# An antibody Fv against a Marinobacter DUF4087 domain-containing protein

The starting design is a 225-residue antibody Fv that sits mainly on loops of its target, a DUF4087 domain-containing protein from Marinobacter. All structures and outcomes here are computed predictions, and none comes from an experiment.

Target sequence: MTRFTLLLSLLLFQGCAIAKETRCGWLDNPSPGNYWLSDKDGTWIIARQGAEQAEGVELLTPQRETDFVNMNYGYGYSCACIRVEANHDTQLIEKIYKYKQLSLEQCLDDDSIKKRNIRLRSPGERN

Starting design: VH: EVQLQQSGTVLARPGASVKMSCEASGYDKDEYTVHWVKQRPGQGLEWIGAISASTGFSSYIQKFKGKAKLTAVTSTTSVYMELSSLTNEDSAVYYCTLKDINGFDEYWGQGTLVTVSA VL: EIVLTQSPVTLSVTPGDSVSLSCRASRDVRWGIHWFQQTSHESPRLLIKYAGPADSGIPSRFSGSGSGTDFTLSINSVETEDFGMYFCQQLGIADFTFGGGTKLEIK

This is the structural model for those sequences.
Amino acid sequence: MTRFTLLLSLLLFQGCAIAKETRCGWLDNPSPGNYWLSDKDGTWIIARQGAEQAEGVELLTPQRETDFVNMNYGYGYSCACIRVEANHDTQLIEKIYKYKQLSLEQCLDDDSIKKRNIRLRSPGERN
Amino acid sequence: EVQLQQSGTVLARPGASVKMSCEASGYDKDEYTVHWVKQRPGQGLEWIGAISASTGFSSYIQKFKGKAKLTAVTSTTSVYMELSSLTNEDSAVYYCTLKDINGFDEYWGQGTLVTVSA
Amino acid sequence: EIVLTQSPVTLSVTPGDSVSLSCRASRDVRWGIHWFQQTSHESPRLLIKYAGPADSGIPSRFSGSGSGTDFTLSINSVETEDFGMYFCQQLGIADFTFGGGTKLEIK
Repeated sequence: MTRFTLLLSLLLFQGCAIAKETRCGWLDNPSPGNYWLSDKDGTWIIARQGAEQAEGVELLTPQRETDFVNMNYGYGYSCACIRVEANHDTQLIEKIYKYKQLSLEQCLDDDSIKKRNIRLRSPGERN
Repeated sequence: EVQLQQSGTVLARPGASVKMSCEASGYDKDEYTVHWVKQRPGQGLEWIGAISASTGFSSYIQKFKGKAKLTAVTSTTSVYMELSSLTNEDSAVYYCTLKDINGFDEYWGQGTLVTVSA
Repeated sequence: EIVLTQSPVTLSVTPGDSVSLSCRASRDVRWGIHWFQQTSHESPRLLIKYAGPADSGIPSRFSGSGSGTDFTLSINSVETEDFGMYFCQQLGIADFTFGGGTKLEIK
């Protein structure tokens, strides 16, 4: 039993010490190919058009339109958690493993992240 | 006001290399990427690739991998494209363009004419 | 890589006609289509962002429509300065390819 644990530790050590982490905050997609996450630690770049591109960026498709703020012809922002590998020196997201869209209220009620001024829709109200 | 200034006309021989520049002013280099576009006389537009002036990260369409090389001097706003192993097919106008990451603005340089002849 | 197919290749019209130019993407690009005009040997002019209305400073006779894979540039009442080349460009994540262009020419 202990030998299996030691082999697993050696594999993790040889994997360049890249740790997965979950980051939650405002997920911005204001235009094609541009993505970033704004959380308590600042802005994390996920993709810039034709330049930086996190592996797995295609996972970042809005799951609910009622929790998405459309600012630019179907582009805009939402509240989300992403499971990632990130470079903390540059604040670049290198890989995305999981994505979950949160309600807008979850980011609006979080005092640790930047404030946004949006009107929440009443039940049955259209965008 | 934002401006894109490209380097001047290049006359080159087959087999040589050429390096051209694109310099942006009036825009924060963290807020855009620079794209390169080829247009041969009387032909359409071909997207070559793009680069971030702030980080030097770049990408290319497959046709131009190994033909074009994009570089940035991260202490400035200057971006460069080098074309190698020139042939007559490389004779074209090459545009640099600035695309804002927020999706509001796009600017085009005046173009650099490259002529390859024996 | 995403391929854009523009049709027709050439469109011959009389000033005052209204026309539609087609751009079809090989994959879903949502609204990520820009349209450009090139009526001289100078740099192309941006007409339409995100398959939508004319950009700032562009005559309102130009408009875009479509989403997904099928896109249209409409010109209501073509004027003499409108003759030239029209290109669509897709704005993806990894590449930003152009269509082959449509030549709008006087009949």

Numbering is sequential along each chain. Binder residues carry a VH or VL label, and unlabelled residues belong to the target.

VH CDR-H1 and CDR-H2 lie along the target loop from R48 to E52, while VH I101 in CDR-H3 reaches N34 and W36. VL covers P32 and the loop from N72 to Y75, and its CDR-L3 extends to helical V57. Each variant adds one mutation to the running best and is compared with it.

## 1. VH I101K

VH I101K is predicted to be very harmful. The isoleucine packs against N34, W36 and R48, and its backbone hydrogen-bonds to S31 and N34. With lysine, no reliable binding pose emerges. A flexible positive side chain probably makes a poor partner for a tryptophan ring and a like-charged arginine.

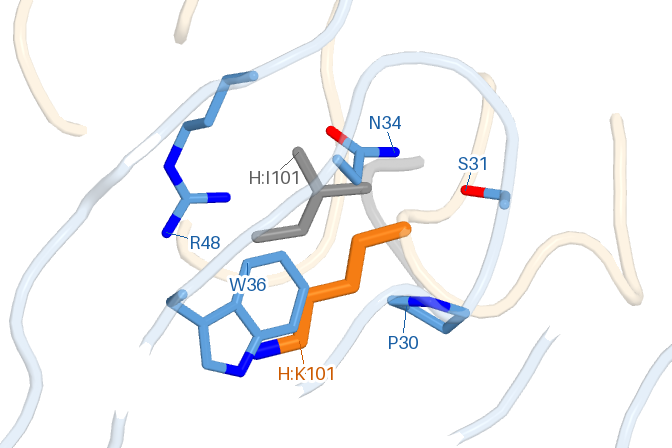
VH I101K near P30, S31, N34, W36 and R48, with the old side chain gray, the new one orange and target residues blue. Here and below, any dashes link polar atoms that lie close in one sampled model; the discussion ignores those that don't recur across predictions.

## 2. VL Y50T

The prediction for VL Y50T is harmful. This CDR-L2 tyrosine rests against P32, N72 and Y73, whereas threonine only grazes Y73. The Fv shifts, gaining VH F104 packing on N72 and Y75 but losing hydrogen bonds from CDR-H2 to G50 and E52. Threonine seems too small to span the two target loops.

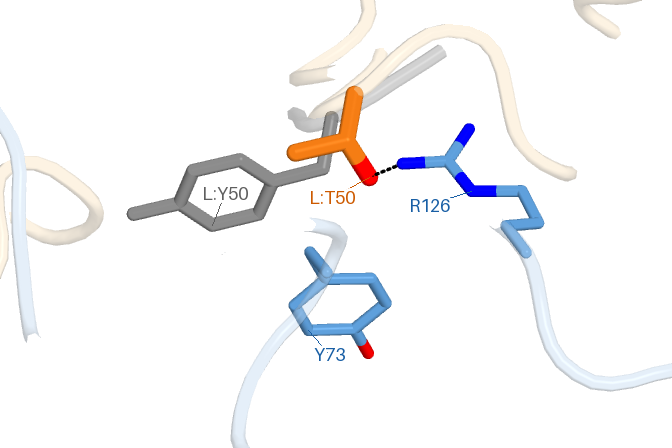
VL Y50T with Y73 and R126, the earlier binder superimposed on the variant's pose.

## 3. VH A50L

VH A50L is predicted to be severely harmful. The CDR-H2 alanine sits against G50, and the leucine variant cannot be placed on the target with confidence. Glycine lets a partner come close to its backbone, so there is probably no room for a larger side chain.

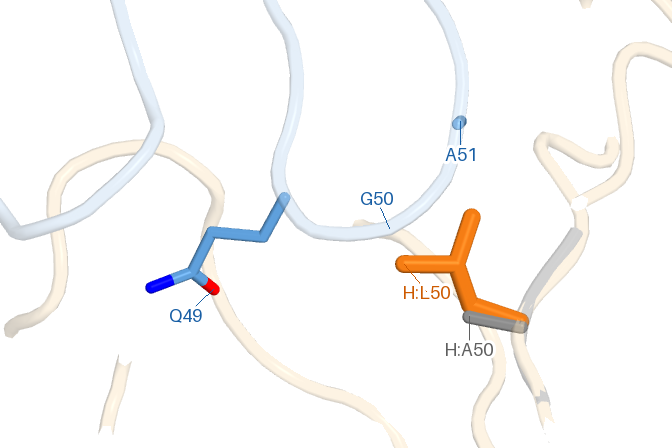
VH A50L with Q49, G50 and A51, the variant superimposed on the earlier pose.

## 4. VH H35A

A strongly harmful effect is predicted for VH H35A. The histidine in CDR-H1 packs against Q49, and alanine yields no dependable pose. Removing the ring likely takes away a polar surface that supports the glutamine.

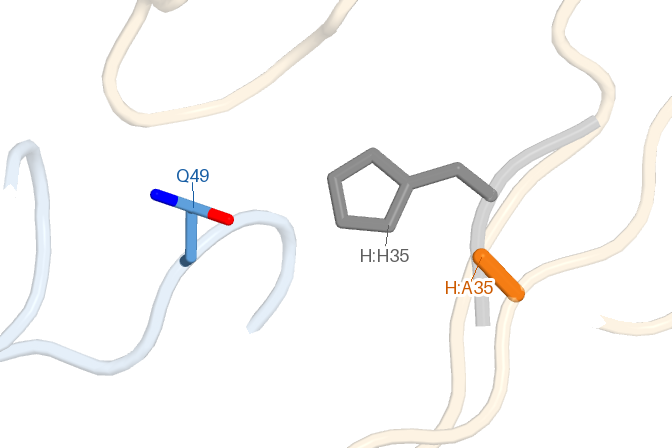
VH H35A beside Q49.

## 5. VH S52N

VH S52N is predicted to be helpful and becomes the running best. The CDR-H2 serine hydrogen-bonds to R48, while asparagine bonds to E52 instead. Its longer amide may be better placed to reach the carboxylate. The improvement comes despite the loss of a backbone hydrogen bond between VL I93 and G50.

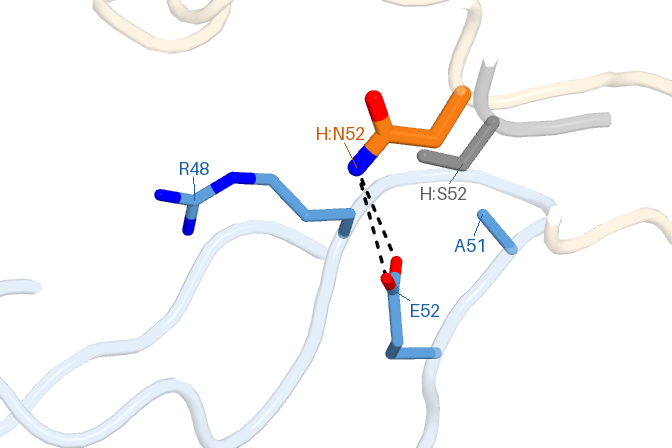
VH S52N with R48, A51 and E52.

## 6. VL I93L

VL I93L comes out as harmful in the prediction. The CDR-L3 isoleucine packs on Q53 and V57. Leucine keeps the V57 contact but meets Q53 through a backbone hydrogen bond instead of packing. The two side chains are the same size, which suggests that isoleucine's branching fits this edge of the site better.

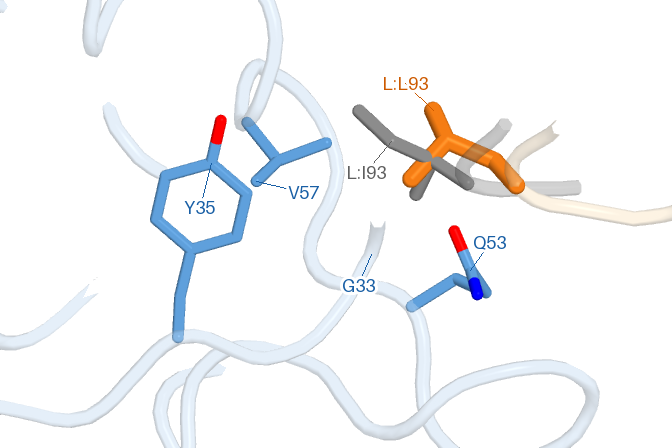
VL I93L with G33, Y35, Q53 and V57.

## 7. VL G32I

VL G32I is predicted to be highly harmful. In the running best, this CDR-L1 glycine makes a backbone hydrogen bond to Y75. Isoleucine leaves the complex without a credible pose, perhaps by crowding the target or by changing a backbone shape that suits glycine.

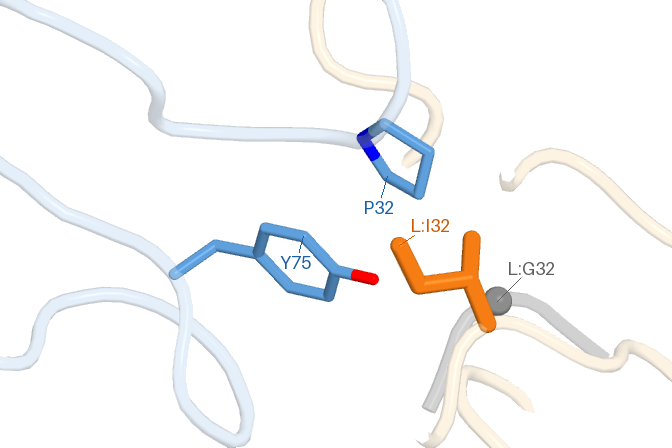
VL G32I with P32 and Y75, the variant superimposed on the earlier pose.

## 8. VH S58Y

For VH S58Y, the predicted effect is very harmful. The CDR-H2 serine only brushes G50, yet tyrosine gives no reliable pose. So slight a contact does not explain the result, although a bulky ring could disturb the close approach to the target loop.

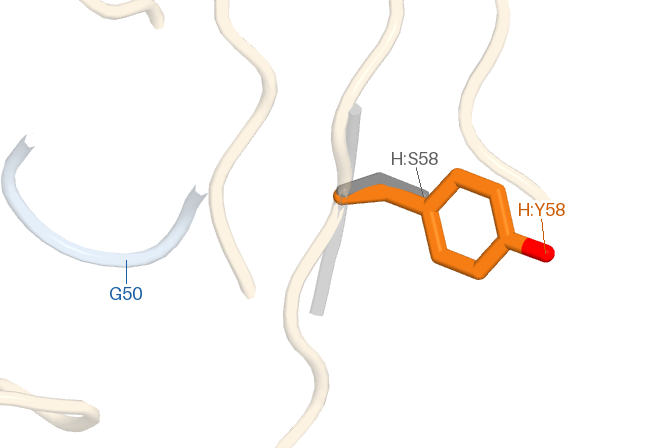
VH S58Y beside G50, the variant superimposed on the earlier pose.

## 9. VL Y50A

VL Y50A is predicted to be severely harmful. In the running best, the tyrosine packs on Y75 as well as P32, N72 and Y73. With alanine, the Fv finds no convincing placement. Together with the threonine variant, this suggests that the position needs a broad side chain to cover both loops.

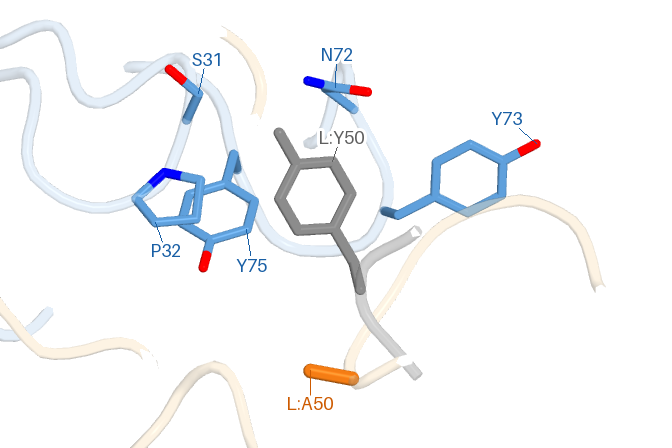
VL Y50A with S31, P32, N72, Y73 and Y75.

## 10. VH F104Y

VH F104Y is predicted to be harmless but no improvement, so it is not carried forward. The CDR-H3 phenylalanine packs against N72, while tyrosine makes only light contact with M71 and N72. The site appears to accept either ring, with no evident use for the hydroxyl.

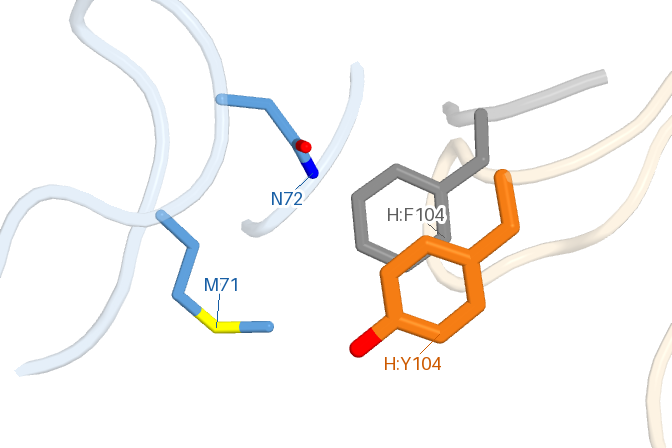
VH F104Y with M71 and N72.

## 11. VH K99N

The mutation VH K99N is predicted to be harmful. Both lysine and asparagine at this CDR-H3 position just skim Q49. The variant even gains a salt bridge from VH E31 to R48, VH T33 packing on Q49 and a hydrogen bond from VH H35 to Q49. These contacts do not account for the decline.

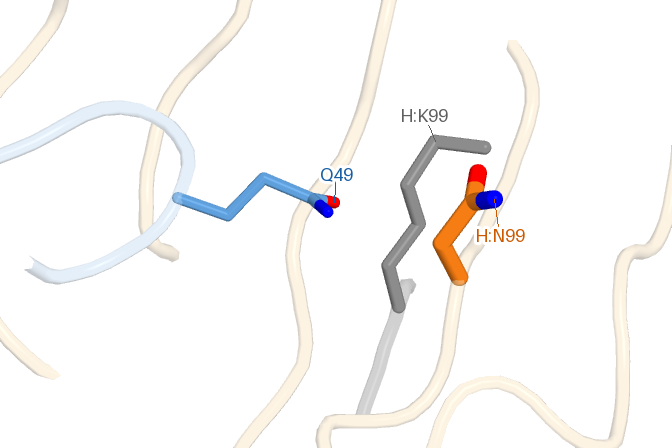
VH K99N beside Q49.

## 12. VH T55E

VH T55E is predicted to be helpful and joins VH S52N in the running best. The CDR-H2 threonine hydrogen-bonds to E52, but glutamate has no lasting target contact, and VH N52 also loses its bond to E52.

Nearby, VH T33 trades a hydrogen bond to the Q49 backbone for packing on that residue, and VH H35 gains a hydrogen bond to it. VH S58 forms a backbone hydrogen bond with G50, while VH A50 stops packing there. The benefit may therefore be indirect, coming from the way VH settles around Q49 and G50.

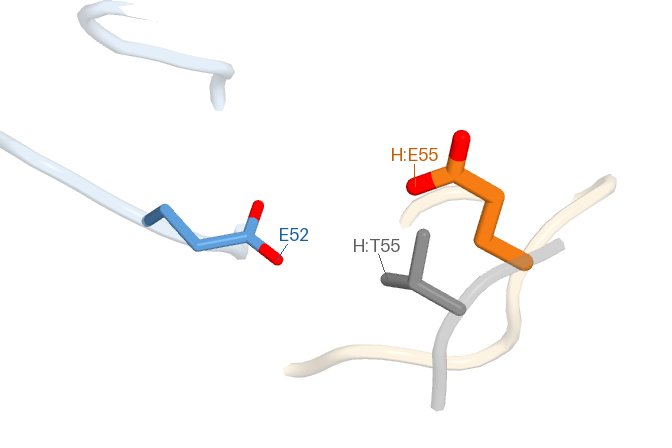
VH T55E beside E52.

## 13. VH K99L

A very harmful outcome is predicted for VH K99L. Like lysine, leucine hardly contacts Q49. However, VH I101 loses its packing on N34, W36 and R48, and new polar contacts, including a salt bridge from VH E55 to R48, do not compensate. Since asparagine also fares poorly, the lysine's charge or length may help organize CDR-H3.

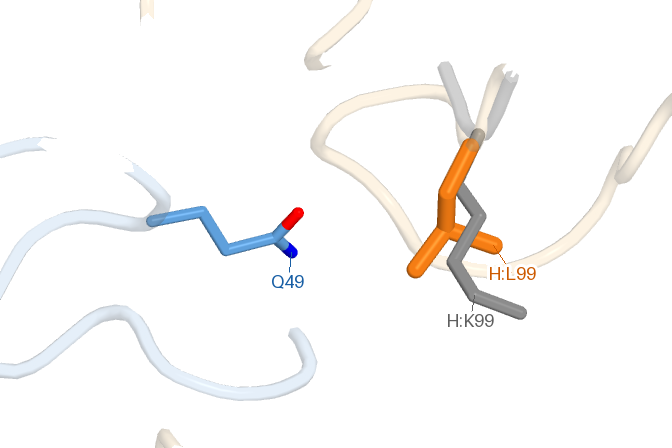
VH K99L beside Q49, the earlier binder superimposed on the variant's pose.

## 14. VH F57L

VH F57L is predicted to be harmless, with no real gain, and the running best keeps phenylalanine. Both side chains pack on A51 from CDR-H2, although VH I101 loses its packing on R48 in the variant. A nonpolar side chain without a ring seems sufficient against the small alanine.

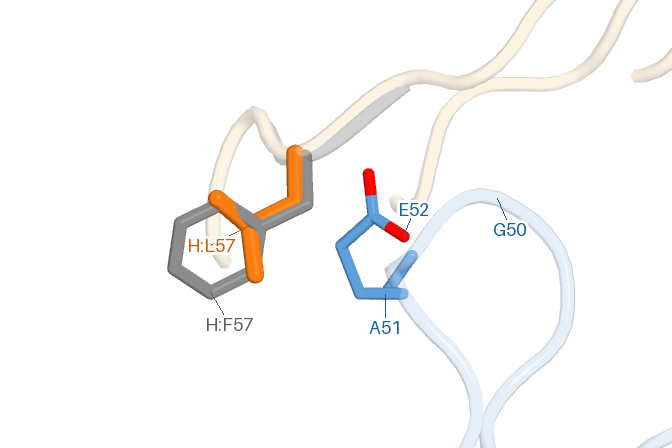
VH F57L with G50, A51 and E52.

## 15. VH I101K

On the running best carrying VH S52N and VH T55E, VH I101K is again predicted to be very harmful. A pose forms this time, but a backbone hydrogen bond to Q49 replaces the isoleucine's bond to S31 and its packing on N34, W36 and R48. VH N102 loses its bond to N72, VL R30 its packing on Y75 and VL Y50 its packing on P32. Gains elsewhere, including the VH E55 salt bridge to R48, fall short. Both lysine variants point to a need for nonpolar packing here.

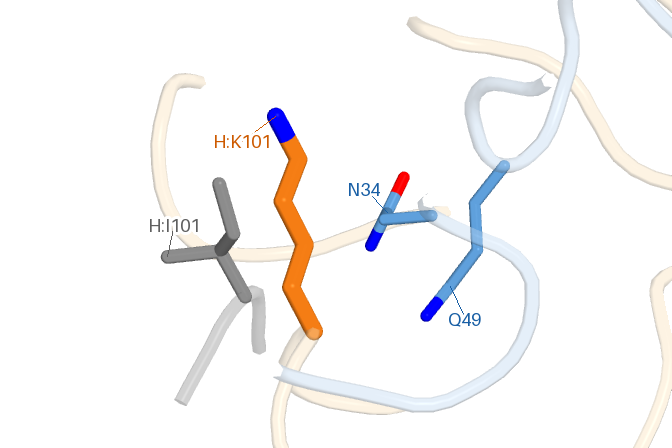
VH I101K with N34 and Q49, the earlier binder superimposed on the variant's pose.

## The final design and what the target favors

The best design overall carries VH S52N and VH T55E. It is predicted to be much better than the start, with moderate confidence in the modelled interface.

Final design: VH: EVQLQQSGTVLARPGASVKMSCEASGYDKDEYTVHWVKQRPGQGLEWIGAINASEGFSSYIQKFKGKAKLTAVTSTTSVYMELSSLTNEDSAVYYCTLKDINGFDEYWGQGTLVTVSA VL: EIVLTQSPVTLSVTPGDSVSLSCRASRDVRWGIHWFQQTSHESPRLLIKYAGPADSGIPSRFSGSGSGTDFTLSINSVETEDFGMYFCQQLGIADFTFGGGTKLEIK

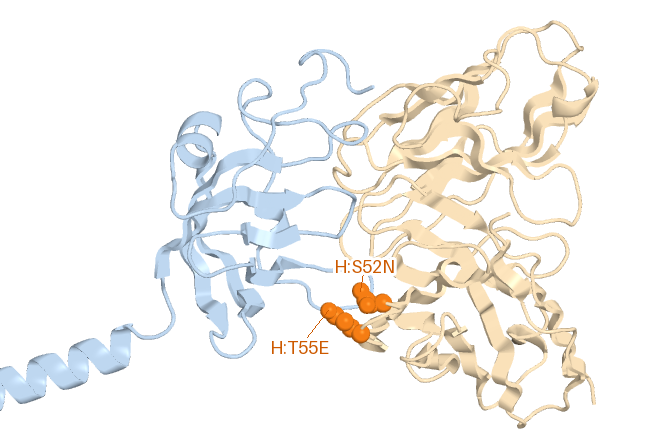
The whole final complex, with the target pale blue, the binder pale orange and side chains that differ from the start as orange spheres.

The predictions favor three main anchors: nonpolar VH I101 against N34, W36 and R48, the broad ring of VL Y50 across P32 and the N72 to Y75 loop, and polar VH H35 at Q49. They also favor isoleucine over leucine at VL 93, beside Q53 and V57, and lysine at VH 99 despite its slight contact. Asparagine at VH 52 and glutamate at VH 55 are preferred, though neither holds a steady target contact in the final model. VH 57 tolerates leucine and VH 104 tolerates tyrosine.

The predictions argue against added bulk at VH A50, VH S58 and VL G32, where small residues lie close to target loops. They also disfavor shrinking VL Y50 or VH H35, and placing a positive charge at VH 101. Extra hydrogen bonds or salt bridges elsewhere are not predicted to make up for lost packing at VH 101 or VL 50.